Reshaping a minibinder for a bacterial DUF3553 domain-containing protein

The starting design is a 78-residue minibinder that lays two helices against a bacterial DUF3553 domain-containing protein, at a site made mostly of loops.

Target sequence: MIEERGYRLYLRREERVRHRDYPEWGTGRVVETRESSVPGGACFVLVRFSDGQERLFFNDLNDTRCCYYTGILRCLVSLL

Starting binder: MSELERLKSLFESVKITLSFVAERIEALERYIERARKAGDDEERRKAIKEYNEFRDIQHFLQDLGEEIKKEIKEAEKQ

Predicted complex (target, then binder):
């Protein structure tokens, strides 16, 4: 079974996020996505937080290390 | 109905649909976590696929809404 990379990702470029357990990081923005060219390879996001730090997270929902499972949450952004 | 009124009505429809899509995405997120904790890998993978399908729909609607907003602003200049 081939798993398509776009059908397993949690976060996309420009997404706003926060960390449940580290509110002091502030709001983060996904500035880069990194996907292995190898099927089943690791997927990462680089997130720039308002505390000035860039942090790298796993981004594949099929991966038990995915940042969703470790506390990264999408911020809801209204169209208006 | 004027063209401006049609555009505003369409924009409201897009907003309502986005609200529904956003709620479905959030429900899928919760279901993915429940399935992961239960060790139900088949249900988790199905929910992940559906999550991304709705995320694609969400992004399409956001782009459409932005286009309609631009058309409204242009029509208001007339």
């Amino acid at each position: 079974m081939i798993e398509e990379r776009g059908y397993r990702l949690y976060l996309r470029r420009e997404e706003r996020v926060r960390h449940r357990d580290y509110p002091e990081w502030g709001t983060g923005r996904v500035v880069e996505t990194r996907e292995s060219s190898v099927p089943g390879g690791a997927c990462f996001v680089l997130v720039r937080f308002s505390d000035g730090q860039e942090r790298l997270f796993f981004n594949d929902l099929n991966d038990t290390r995915c940042c969703y499972y470790t506390g990264i949450l999408r911020c809801l952004v209204s169209l208006l | 109905m004027s063209e401006l009124e049609r555009l505003k009505s369409l924009f409201e429809s897009v907003k309502i649909t986005l609200s529904f899509v956003a709620e479905r995405i959030e429900a899928l997120e919760r279901y993915i976590e429940r399935a992961r904790k239960a060790g139900d890998d088949e249900e988790r993978r199905k929910a992940i696929k559906e999550y991304n399908e709705f995320r694609d729909i969400q992004h399409f609607l956001q782009d459409l809404g932005e286009e309609i907003k631009k058309e409204i602003k242009e029509a208001e200049k007339q």

Helix 1 runs from the target's L79 and L80, past L76 and R74, to Y68 and Y69. Helix 2 meets the target's L61 and N62 and its loop from Y7 to R12. All structures and binding outcomes here are computed predictions, not measurements. Each candidate is made from the baseline, the best design so far, and compared with it.

1. Does E29L + I48T + Y51R improve predicted affinity? The binder's E29 contacts target Y68 and forms a salt bridge with target R74. I48 rests on target R8, L61 and N62, while Y51 lies against target Y10 and L61 and hydrogen-bonds to the Y10 backbone. No, predicted affinity drops sharply, and the binder cannot be placed reliably. Losing a charge pair while making two packing residues more polar could explain this, though no single substitution can be blamed.

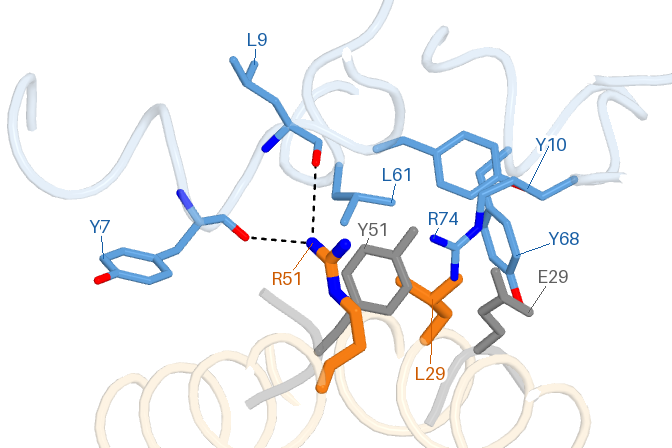
Y51R and E29L are shown with old side chains in gray, new ones in orange, and target residues including Y10, L61, Y68 and R74 in blue. Only one of the repeated predictions is pictured each time, with dashes for its possible hydrogen bonds; the text counts only contacts that most of the models share.

2. How does I48V stack up against the baseline? It trims one carbon from the binder side chain lying against target R8, L61 and N62. It comes out ahead in predicted binding and becomes the baseline. V48 keeps target R8 and L61 but gives up N62. Binder E26 also leaves target L76, and binder R44 loses a hydrogen bond to the target's L61 backbone. A smaller hydrophobic group may fit more comfortably, but the contacts alone do not explain the gain.

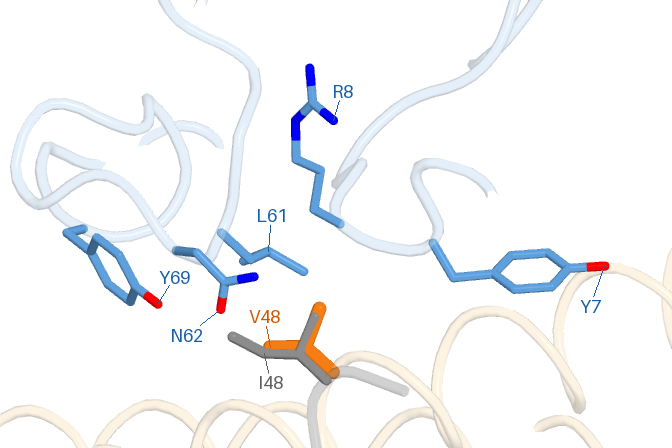
I48V is shown with target Y7, R8, L61, N62 and Y69.

3. What happens to binding with N52M? The binder's N52 sits against target Y7 and hydrogen-bonds to the target's L9 backbone and R12. Predicted binding falls steeply, with no dependable bound arrangement. Methionine is longer and lacks asparagine's amide, so it probably cannot satisfy the polar groups of this target loop.

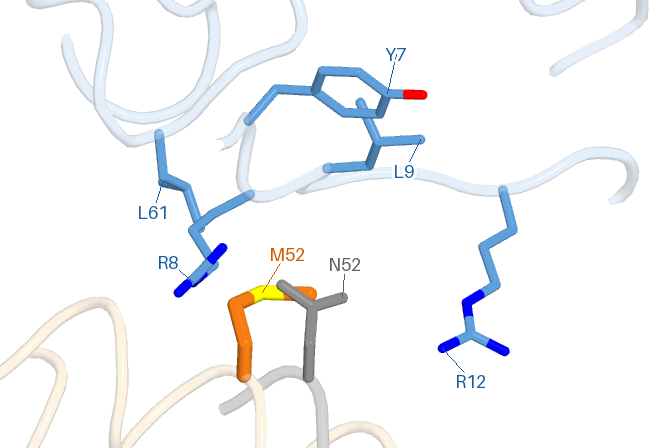
N52M is shown with target Y7, R8, L9, R12 and L61.

4. Is binding gained or reduced with E29A + R55K + Q58M? The binder's E29 engages target Y68 and R74. R55 forms a salt bridge with target E15 while lying close to target R12 and R74, and Q58 grazes that same R74. Predicted binding is greatly reduced, and the binder's placement becomes uncertain. Alanine removes a salt bridge, and lysine keeps arginine's charge without its broad hydrogen-bonding tip. Either might matter, but the three effects cannot be separated.

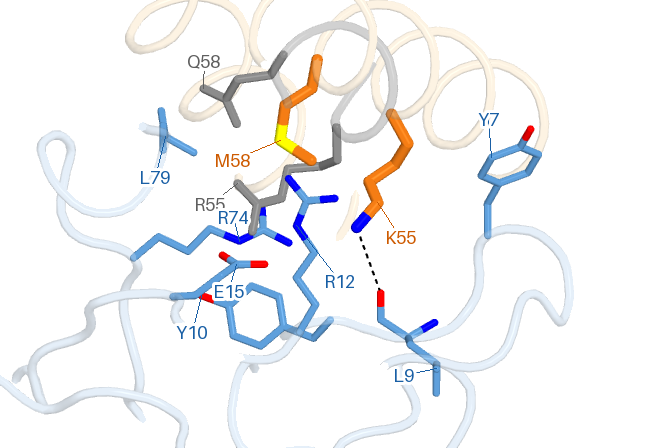
R55K and Q58M are shown with target residues including R12, E15 and R74.

5. Does the binder do better with A22Q + Y51W? Its A22 has no consistent partner, while Y51 fits against target Y10 and L61 and hydrogen-bonds to the target's Y10 backbone and R74. No, it is predicted to bind far worse, and no convincing complex emerges. Tryptophan's double ring may be too large for this space, although the pair does not isolate it.

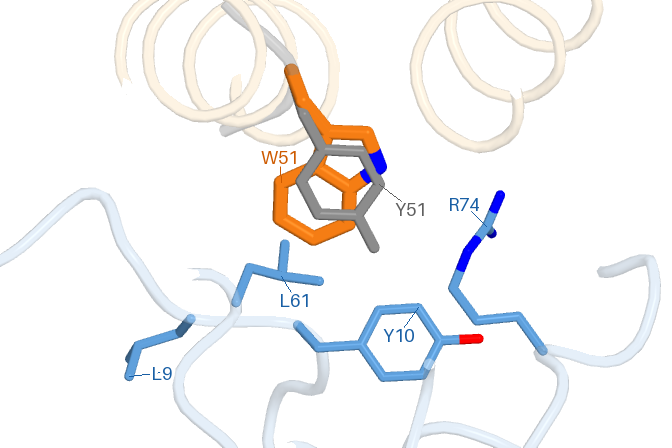
Y51W is laid onto the earlier design's pose beside target L9, Y10, L61 and R74.

6. Is K8R affinity-enhancing, affinity-reducing or affinity-neutral? The binder's K8, early in helix 1, makes no lasting contact with the target. The substitution is predicted to be neutral and is not kept. The arginine finds no partner either, as might be expected of a swap that preserves charge away from the interface. Binder R55 stops packing against target R74, at no apparent cost.

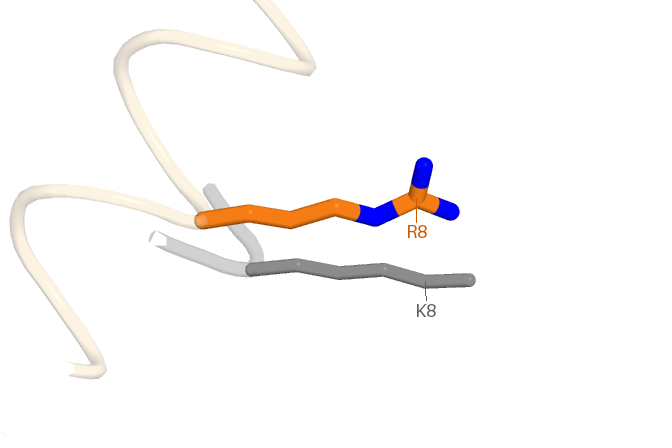
K8R is shown on the binder, with no target residue close enough to draw.

7. Does E33M + R36H + K49A improve predicted affinity? The binder's E33 only brushes target Y68 and Y69, R36 leans on target Y69, and K49 grazes target Y7. Yes, predicted affinity improves, and all three join I48V in the baseline. M33 packs against both target tyrosines, H36 meets target T64 as well as Y69, and A49 remains marginal. Elsewhere, binder I32 gains target Y68 and binder L18 and E66 gain target L80, while binder F11 and E29 lose packing with target L79 and Y68, respectively. Flexible, nonpolar methionine plausibly suits aromatic rings better than glutamate does, but the credit belongs to the set.

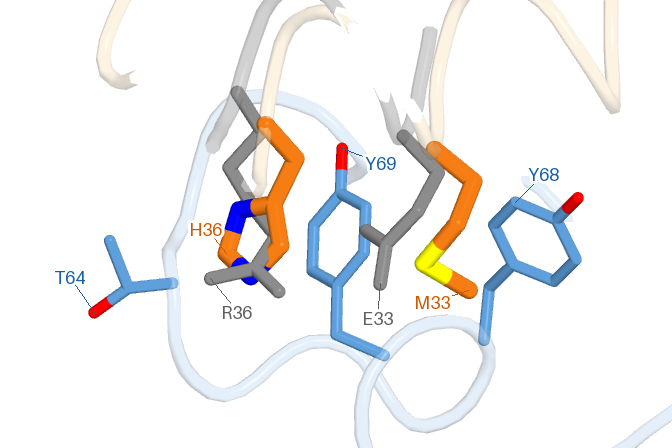
E33M and R36H are shown with target T64, Y68 and Y69.

8. How does A22Q alone compare with the baseline? The binder's A22 now just reaches target L79. Predicted binding is roughly level, so alanine stays. Q22 only skims target R74 and L76, and binder Y51 gains a hydrogen bond to that R74. This tolerance points toward Y51W as the trouble in candidate 5, although the baseline has since changed.

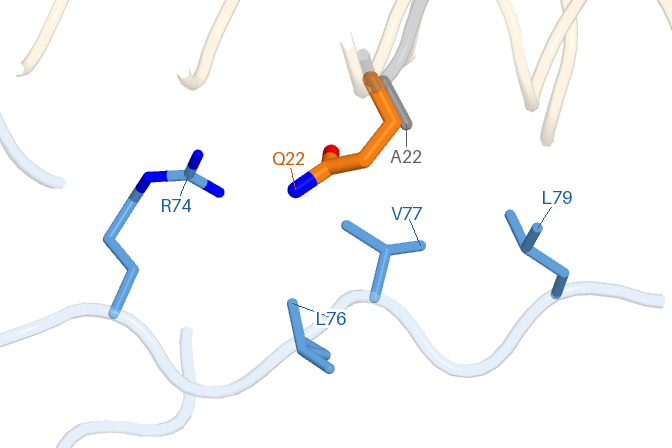
A22Q is shown with target R74, L76, V77 and L79.

9. What happens to binding with I32Y? The binder's I32 nestles among target L61, Y68 and Y69. Predicted binding goes far down, and the complex has no trustworthy arrangement. The space between these target side chains probably accommodates a compact hydrophobic group but not a long, rigid ring with a polar tip.

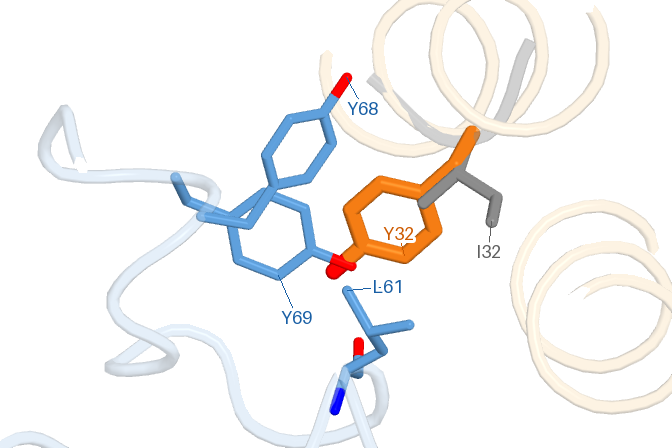
I32Y is laid onto the earlier design's pose among target L61, Y68 and Y69.

10. Is binding gained or reduced with E53F? The binder's E53, on helix 2, has no regular contact with the target. Neither: predicted binding is essentially unchanged, and the baseline stands. F53 also fails to engage the target, suggesting that extra hydrophobic surface offers little without something to rest against.

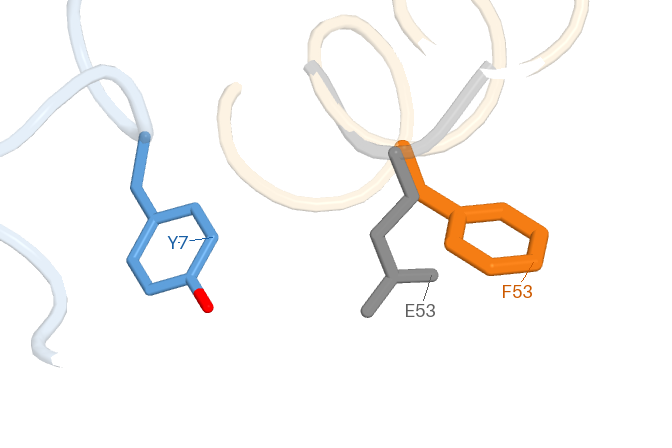
E53F is shown with target Y7.

11. Does the binder do better with M33R + A49P? Its M33 covers target Y68 and Y69, and A49 lightly touches target Y7. No, it is predicted to bind worse. R33 packs against and hydrogen-bonds to target Y68 but loses Y69, and P49 stays peripheral. Binder I32 loses target Y68, while binder R44 gains hydrogen bonds to the target's L61 and N62 backbone. Poorer coverage of the tyrosines, strain from a proline within helix 2, or both may outweigh the new bonds.

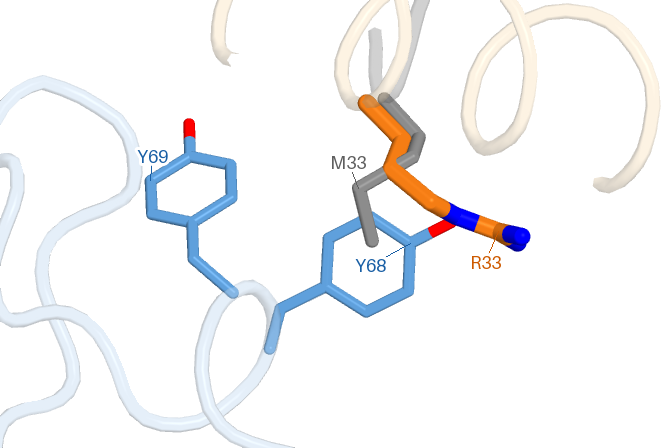
M33R is shown with target Y68 and Y69.

12. Is R55S affinity-enhancing, affinity-reducing or affinity-neutral? The binder's R55 pairs with target E15 but also sits near the positive charges of target R12 and R74. The substitution is predicted to reduce affinity. S55 hydrogen-bonds to target R12, and both the salt bridge and the crowding of like charges disappear. Reaching target E15 appears to be worth more than relieving that repulsion.

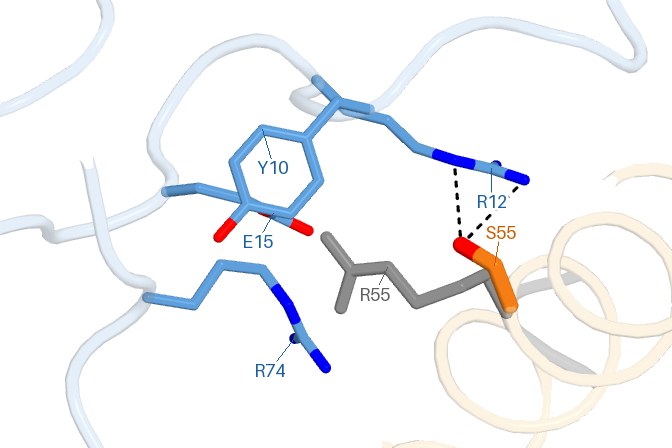
R55S is shown with target Y10, R12, E15 and R74.

13. Does Y51F improve predicted affinity? The binder's Y51 sets its ring against target Y10 and L61 and hydrogen-bonds to the Y10 backbone. No, predicted affinity is steady, and tyrosine is retained. F51 loses the hydrogen bond but preserves both packing contacts. Ring fit therefore seems more important than the hydroxyl, consistent with the poor showing of the combinations that put arginine or tryptophan here.

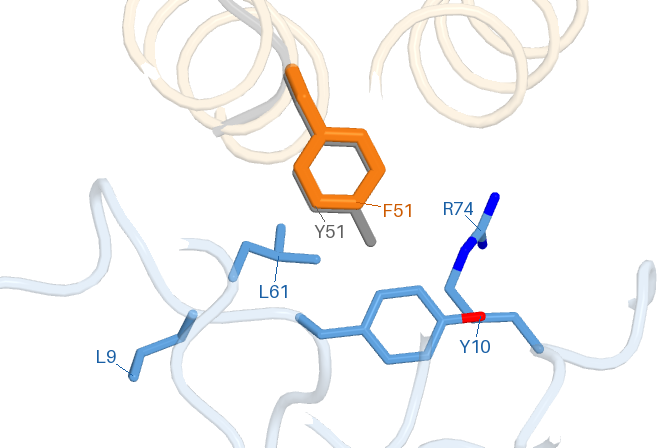
Y51F is shown with target L9, Y10, L61 and R74.

14. How does R45K + H59A stack up against the baseline? The binder's R45 grazes target N62, and H59 now makes only faint contact with target R12. The pair is ahead in predicted binding and is carried forward. K45 remains marginal and A59 has no stable partner, but binder R55 now packs against target R12 and hydrogen-bonds to the target's Y10 backbone. Binder Q62 gains target L79 as binder E66 loses target L80. Removing histidine may give R55, one helical turn away, room to settle, though neither substitution is tested alone.

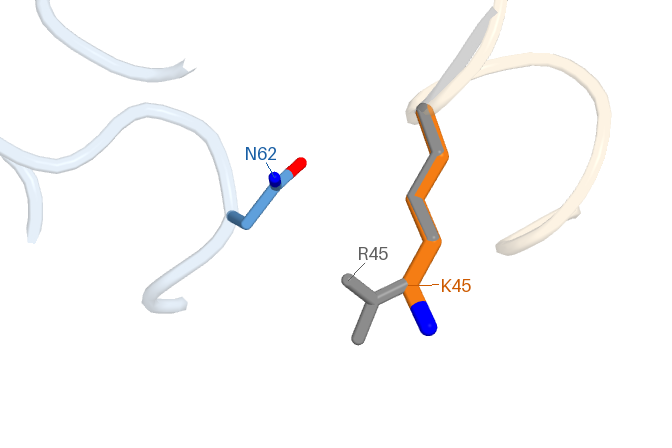
R45K is shown with target N62.

15. What happens to binding with K45T? The binder's K45 sits at the edge of the interface, just reaching target N62. Predicted binding stays put, and lysine remains. T45 makes the same glancing contact, suggesting that neither length nor positive charge matters much here.

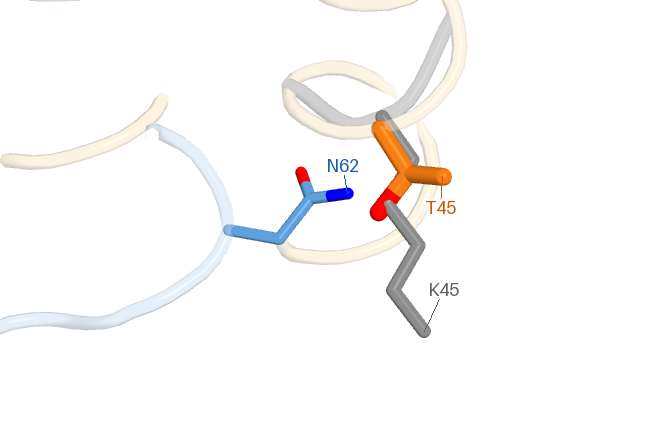
K45T is shown with target N62.

16. Is binding gained or reduced with E26Q? In this baseline, the binder's E26 rests against target L76. Neither: predicted binding is about the same, and the substitution is left behind. Q26 keeps that contact, while binder R55 and E66 regain packing with target R74 and L80, respectively. The target leucine probably responds to side-chain shape, which glutamate and glutamine share, more than to charge.

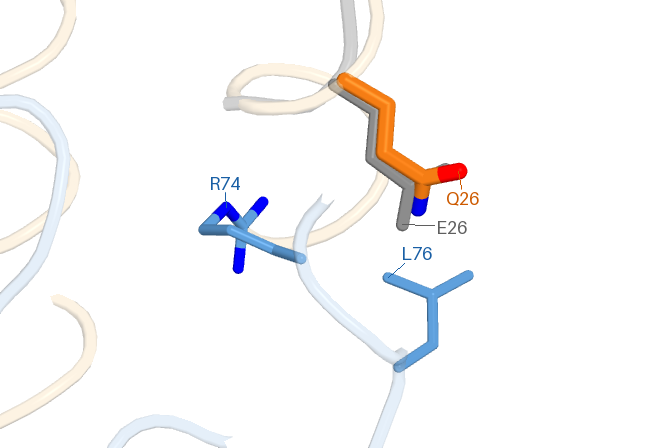
E26Q is shown with target R74 and L76.

17. Does the binder do better with I25D + M33V + R55W? Its I25 brushes target R74, M33 lies on target Y68 and Y69, and R55 engages target Y10, R12 and E15. No, it is predicted to bind far worse, with no reliable placement on the target. Tryptophan cannot form the salt bridge, valine has less reach than methionine, and aspartate tends to destabilize helices. Any of these could contribute.

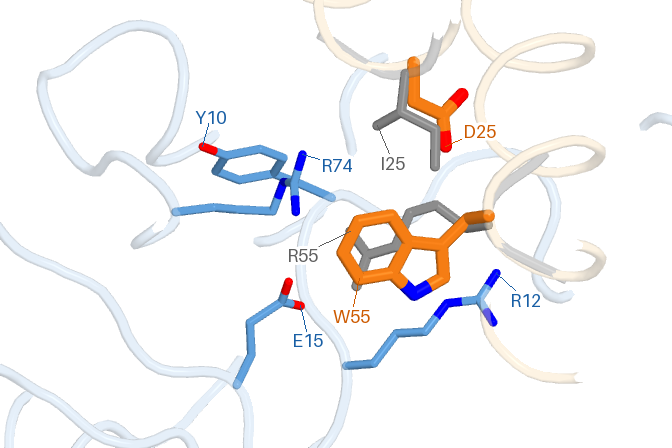
R55W and I25D are laid onto the earlier design's pose beside target Y10, R12, E15 and R74.

The best design is candidate 14, which carries E33M + R36H + R45K + I48V + K49A + H59A. Its interface is modelled with confidence, and its predicted binding is far better than that of the starting design.

Final binder: MSELERLKSLFESVKITLSFVAERIEALERYIMRAHKAGDDEERKKAVAEYNEFRDIQAFLQDLGEEIKKEIKEAEKQ

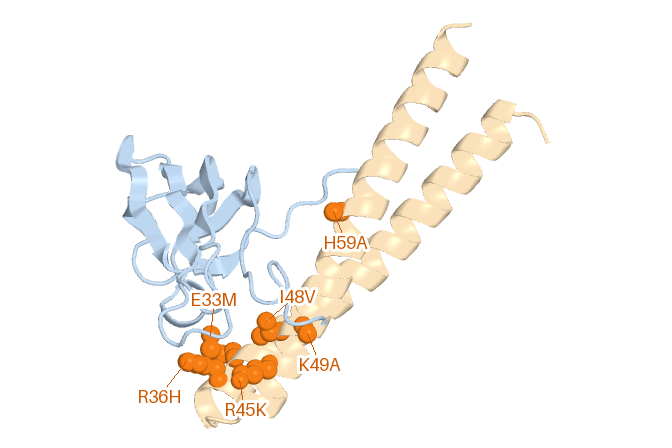
The whole final complex is shown with the target in pale blue, the binder in pale orange, and the side chains that differ from the start as orange spheres.

On helix 2, the predictions favor polar side chains matched to the target's Y7 to R12 loop, with closely fitted packing beside them. Binder position 52 favors asparagine, which bonds to the loop's backbone and to target R12, and position 55 favors arginine, which reaches target E15. Position 51 accepts tyrosine or phenylalanine against target Y10 and L61, and position 48 does better with valine than isoleucine. Alanine at 59 belongs to a favorable pair and may leave useful room.

On helix 1, the predictions favor covering the target's L61, Y68 and Y69 with a compact isoleucine at binder position 32 and, on the evidence of combined substitutions, methionine at 33 and histidine at 36. The best design also keeps salt bridges from binder E29 to target R74 and from binder D56 to target R12, and sets binder F11, K15, L18 and Q62 against the target's L79 and L80 patch, though none of these is tested alone.

Single substitutions at binder positions 8, 22, 26, 45 and 53 make little predicted difference. The predictions argue against a large ring at 32, a nonpolar replacement at 52 and a short, neutral side chain at 55. With less certainty, because they come in combinations, they also disfavor losing the acid at 29, arginine or valine at 33, proline within helix 2, and arginine or tryptophan at 51.